# Reshaping an antibody interface against a DUF1104 protein

The starting design was an antibody Fv modelled against a helical surface of a DUF1104 domain-containing protein from Campylobacterales.

Target sequence: MKIIIAFLLACTISFAKTDYSEMSTQELIAIMGYVKKSEENKFNNELRSRIPTMNEKEKKEYLKNKKKQNK

Starting design: VH: QVQLVQSGAEVKKPGASVKVSCKASGYTFTESYIHWVRQAPGQGLEWMGYINPSSGETSYHQNFKDRVTMTRDTSISTAYMELSRLRSDDTAVYYCARSYSNEPAKFLFGIWGQGTTVTVSS VL: DIVMSQSPSSLSASVGDRVTITCKSSQSLLNKEWELEMVAWYQQKPGKSPKLLIYWDEVLQSGVPDRFSGSGSGTDFTLTISSLQPEDFATYYCQQFYSGATFGQGTKLEIK

Residues are numbered sequentially along each chain, not by an antibody scheme. All structures were computed, and each replacement's effect was inferred from the modelled interface rather than measured.

In CDR-H3, heavy Tyr100, Asn102 and Ala105 gathered around target Pro52, and the asparagine hydrogen-bonded to the target backbone at Ile51, Pro52 and Met54. In CDR-L1, light Trp34 lay against target Ile51, Lys59, Tyr62 and Leu63, while light Glu35 reached target Lys66 and Asn70. In CDR-L2, light Trp56, Glu58 and Val59 met target Arg48, the glutamate through a salt bridge.

## 1. Heavy Y100V + P104Q

With heavy Y100V + P104Q, predicted binding was much weaker than at the start. Heavy Tyr100 had rested on target Pro52, and heavy Pro104 had grazed target Ile51. The variant could not be placed reliably. Losing the aromatic ring, the proline's rigidity or both may have unsettled CDR-H3.

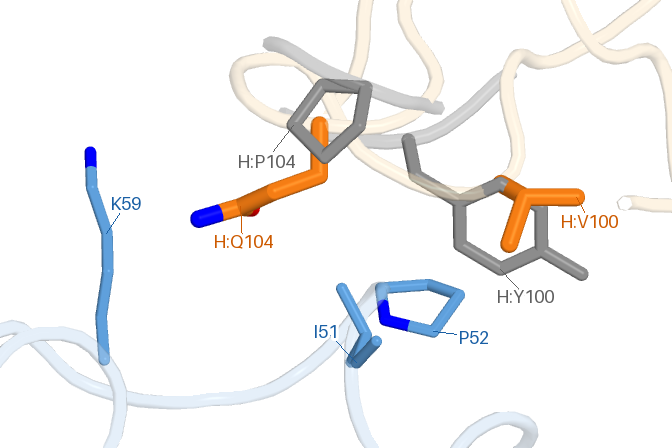
Heavy Y100V + P104Q is overlaid on the earlier pose, with old side chains gray, new ones orange and target Ile51, Pro52 and Lys59 blue. The close-ups each come from a single predicted structure, whose polar contacts are dashed; the description keeps to bonds found in a majority of the models.

## 2. Heavy Y100V + N102W

Heavy Y100V + N102W brought a large predicted loss against the start. Both original residues had touched target Pro52, and no dependable binding mode emerged without them. A bulky indole is unlikely to reproduce a small amide's bonds to the target backbone, though the valine may share the blame.

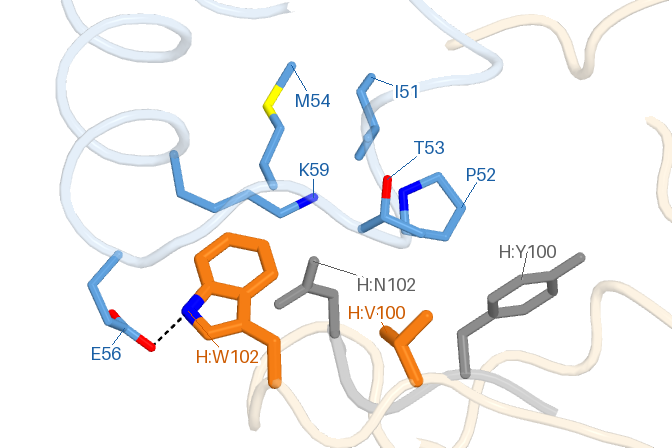
Heavy Y100V + N102W appears with target Ile51, Pro52, Thr53, Met54, Glu56 and Lys59.

## 3. Heavy Y100F + light E33W

The predicted effect of heavy Y100F + light E33W was strongly negative. Phenylalanine removed only a hydroxyl from the ring beside target Pro52, whereas tryptophan added bulk where light Glu33 had brushed target Leu63. The modelled arrangement was too uncertain to show which mattered, and the start remained the running best.

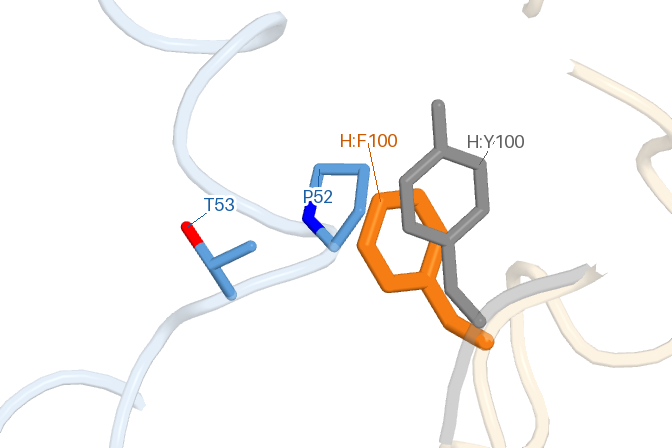
Heavy Y100F is superimposed on the earlier pose beside target Pro52 and Thr53.

## 4. Light F97V

Light F97V improved predicted binding and became the running best. Neither side chain at this CDR-L3 position made lasting contact with the target, so direct contacts do not explain the result. The smaller residue may have let neighbouring loops settle differently.

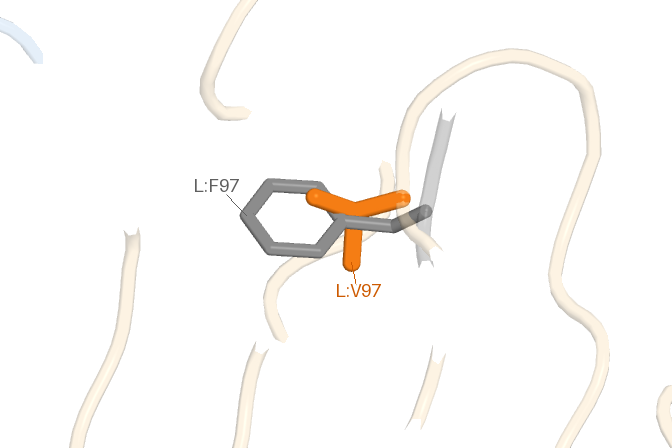
Light F97V is shown with no target residue close enough to draw.

## 5. Heavy E103D

Adding heavy E103D to the running best reduced predicted binding. Neither acid engaged the target steadily, but neighbouring heavy Asn102 lost its packing against target Lys59. Shortening the side chain by one methylene may therefore have shifted CDR-H3.

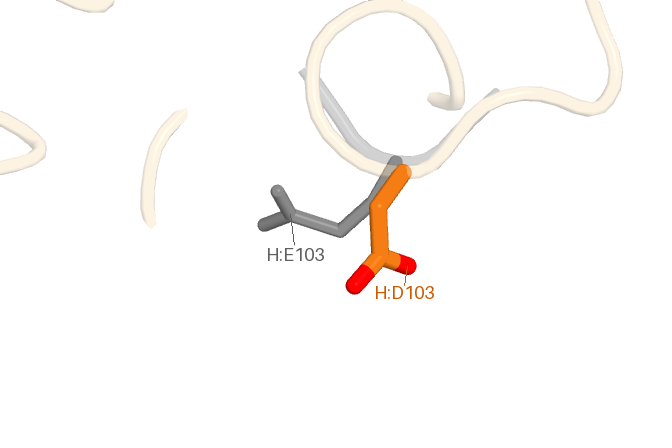
Heavy E103D is shown with no target residue within drawing range.

## 6. Heavy N102W + light Y55H

Predicted binding fell sharply with heavy N102W + light Y55H. In the running best, heavy Asn102 bonded to both the target backbone and target Lys59, while light Tyr55, a framework residue, skimmed target Ser49. The variant had no trustworthy placement, echoing the earlier tryptophan at heavy 102, although that replacement was never tested alone.

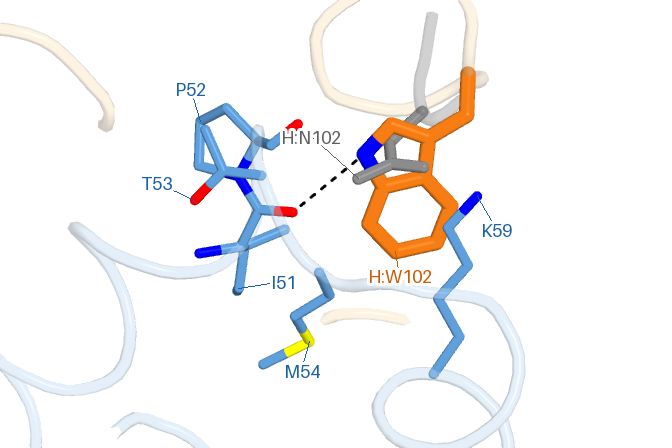
Heavy N102W is drawn with target Ile51, Pro52, Thr53, Met54 and Lys59.

## 7. Heavy Y100S + light Y55R

Heavy Y100S + light Y55R gave weaker predicted binding. Heavy Ser100 stayed against target Pro52 and bonded to its backbone, but lacked the tyrosine's contact with target Thr53. Light Arg55 sat more firmly on target Ser49. These additions may not have offset the lost aromatic surface, or the cost of a positive charge near a basic target patch.

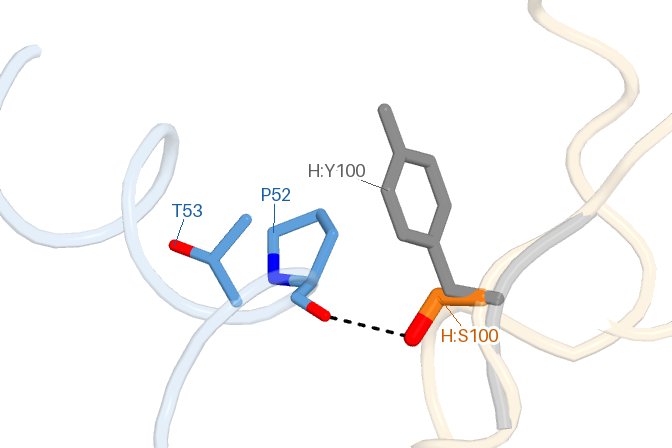
Heavy Y100S appears beside target Pro52 and Thr53.

## 8. Heavy N102K + K106A

A predicted loss followed heavy N102K + K106A. Heavy Lys102 gave up the asparagine's hydrogen bonds and only grazed target Lys59, a like charge. Heavy 106 had no stable target contact in either form. Heavy Pro104 moved against target Ile51, while heavy Tyr100 left target Thr53, suggesting that the loop had shifted.

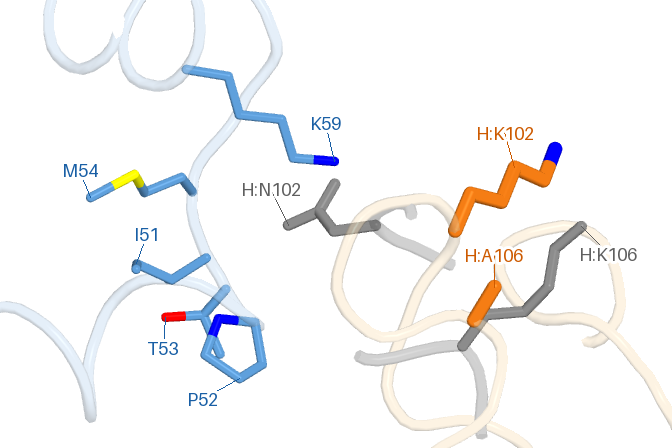
Heavy N102K + K106A is shown with target Ile51, Pro52, Thr53, Met54 and Lys59.

## 9. Heavy Y100I + light E33I

Heavy Y100I + light E33I left predicted binding essentially unchanged and was not kept. Heavy Ile100 held target Pro52 but not Thr53, and light Ile33 met target Leu63 more loosely than the glutamate had.

Heavy Asn102 lost its bonds to the target backbone. Meanwhile, heavy Ser101 bonded to the backbone of target Pro52, and the backbone of heavy Glu103 bonded to target Lys59. One hydrogen-bond network apparently compensated for another.

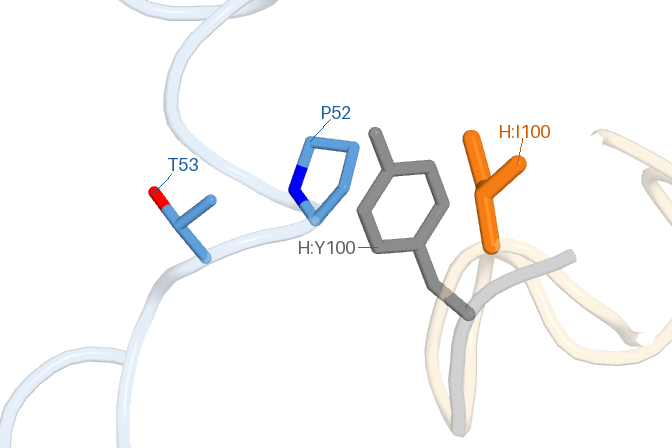
Heavy Y100I is drawn next to target Pro52 and Thr53.

## 10. Heavy Y100N + N102S

For heavy Y100N + N102S, the predicted effect was negative. Heavy Asn100 exchanged ring packing for a bond to the backbone of target Pro52. Heavy Ser102 still bonded to target Lys59, but lost the asparagine's backbone partners. Although heavy Pro104 gained contact with target Ile51, heavy Ala105 left target Pro52. Uncovering that nonpolar target ring was plausibly costly.

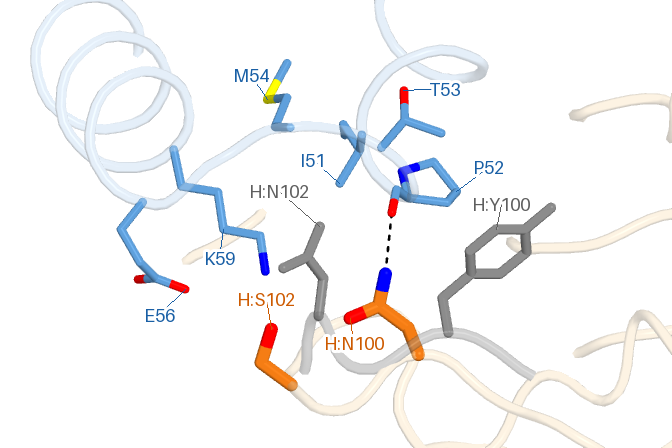
Heavy Y100N + N102S appears with target Ile51, Pro52, Thr53, Met54, Glu56 and Lys59.

## 11. Light V39L + E58D

Light V39L + E58D produced a predicted gain and joined light F97V in the running best. Light Asp58 kept the salt bridge to target Arg48 and added a bond from its own backbone to target Asn45. Light 39 remained without a steady target contact.

Nearby, light Leu36 settled against target Ile51, and light Tyr55 against target Ser49. Light Trp56 traded packing on target Ile51 and Pro52 for a bond to the backbone of target Arg48. The shorter acid may have drawn CDR-L2 closer, or the leucine may have adjusted the loops from within.

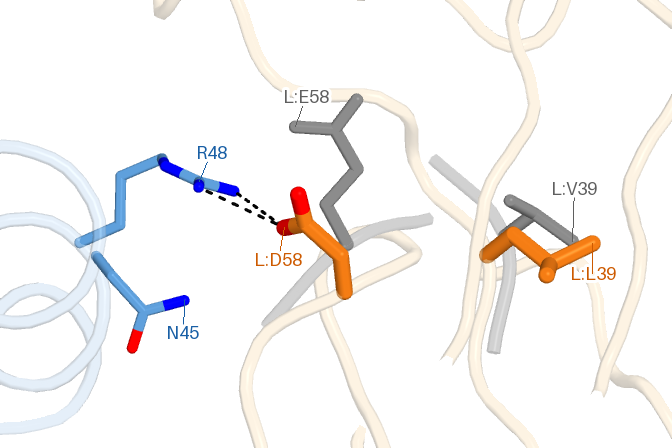
Light V39L + E58D is shown with target Asn45 and Arg48.

## 12. Heavy N102K + light W34L

Predicted binding was greatly reduced by heavy N102K + light W34L. Light Trp34 had spanned target Ile51, Lys59, Tyr62 and Leu63, a surface probably too broad for leucine. The hydrogen-bonding amide of heavy Asn102 was removed at the same time, and the resulting complex was too uncertain to interpret.

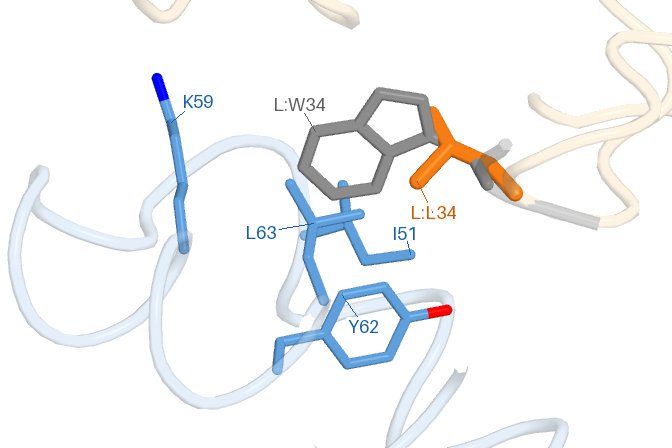
Light W34L is drawn with target Ile51, Lys59, Tyr62 and Leu63.

## 13. Heavy S101G + E103D

With heavy S101G + E103D, predicted binding was stronger, and both replacements entered the running best. Heavy Gly101 lightly touched target Pro52, and the backbone of heavy Asp103 bonded to target Lys59. Neither predecessor had made steady contact. Heavy Pro104 met target Ile51 and light Trp56 regained target Pro52, while heavy Tyr100 left target Thr53 and heavy Asn102 lost its bonds to target Ile51 and Pro52.

Heavy E103D alone had given a predicted loss. Glycine's flexibility may have allowed a new loop shape, although the light chain had also changed since then.

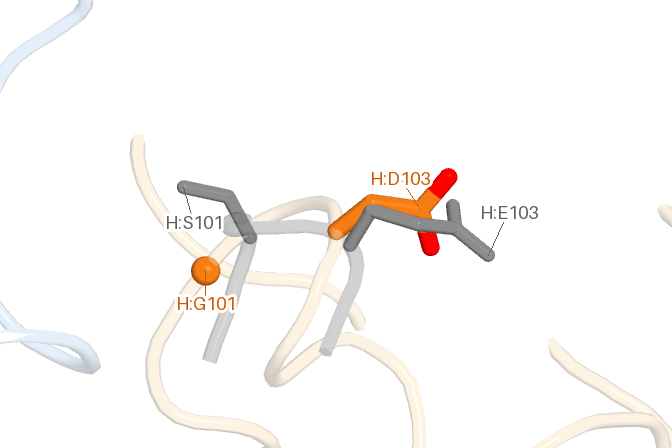
Heavy S101G + E103D appears with no target residue near enough to draw.

## 14. Heavy E31D + N102K

Heavy E31D + N102K caused a large predicted loss. Heavy 31, in CDR-H1, had no persistent target contact before or after. Heavy Asn102 by now only brushed target Lys59, and the lysine brushed target Glu56 as well. The backbone of light Trp56 lost its bond to target Arg48, but these modest changes hardly explain so large an effect.

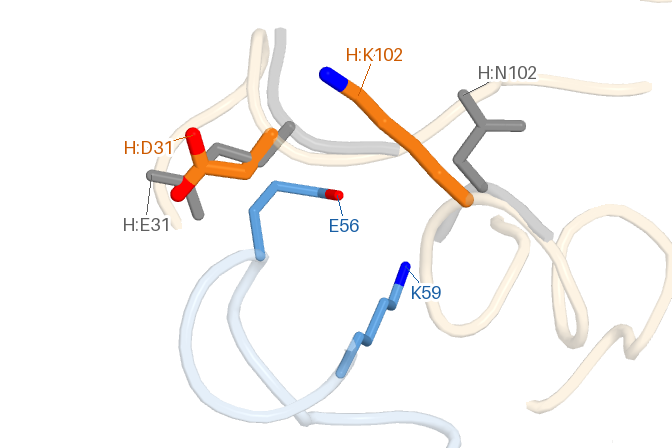
Heavy E31D + N102K is shown with target Glu56 and Lys59.

## 15. Heavy N102K + light K32S

Heavy N102K + light K32S weakened predicted binding and was not kept. Heavy 102 retained its glancing contact with target Lys59, and light 32 engaged the target steadily in neither form. The bond from the light Trp56 backbone to target Arg48 disappeared again, hinting that the lysine's influence extended across the interface.

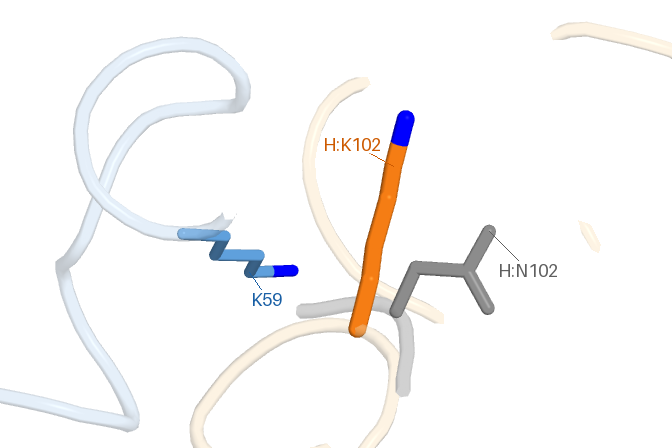
Heavy N102K is drawn beside target Lys59.

## The resulting design and what the target wants

The overall best was variant 13, carrying heavy S101G + E103D and light V39L + E58D + F97V. Its interface was confidently modelled, and its predicted binding was much stronger than at the start.

Final design: VH: QVQLVQSGAEVKKPGASVKVSCKASGYTFTESYIHWVRQAPGQGLEWMGYINPSSGETSYHQNFKDRVTMTRDTSISTAYMELSRLRSDDTAVYYCARSYGNDPAKFLFGIWGQGTTVTVSS VL: DIVMSQSPSSLSASVGDRVTITCKSSQSLLNKEWELEMLAWYQQKPGKSPKLLIYWDDVLQSGVPDRFSGSGSGTDFTLTISSLQPEDFATYYCQQVYSGATFGQGTKLEIK

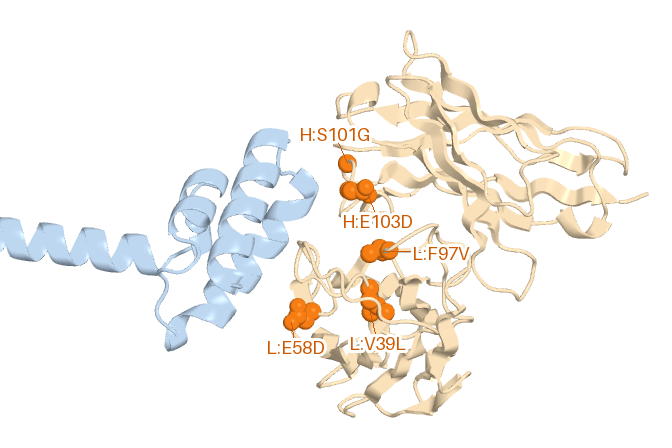
The whole final complex shows the target in pale blue, the binder in pale orange and side chains that differ from the start as orange spheres.

On the light chain, the predictions favor a broad aromatic at 34 across target Ile51, Lys59, Tyr62 and Leu63. They also favor acids facing basic residues: light Glu35 at target Lys66, and light Asp58 at target Arg48. Light Leu36, Tyr55, Trp56 and Val59 supply aliphatic and aromatic cover along the target stretch from Arg48 to Pro52.

On the heavy chain, they favor nonpolar contact with target Ile51 and Pro52 through Tyr100, Pro104 and Ala105, with isoleucine tolerated at heavy 100 in one pairing. They also favor heavy Gly101 together with Asp103, whose backbone reaches target Lys59.

The predictions argue against small polar residues at heavy 100, shrinking light Trp34, or replacing heavy Asn102 with lysine, tryptophan or serine, though each warning rests on paired replacements. Positions without direct contacts also deserve attention, since a smaller side chain at light 97 improved predicted binding on its own.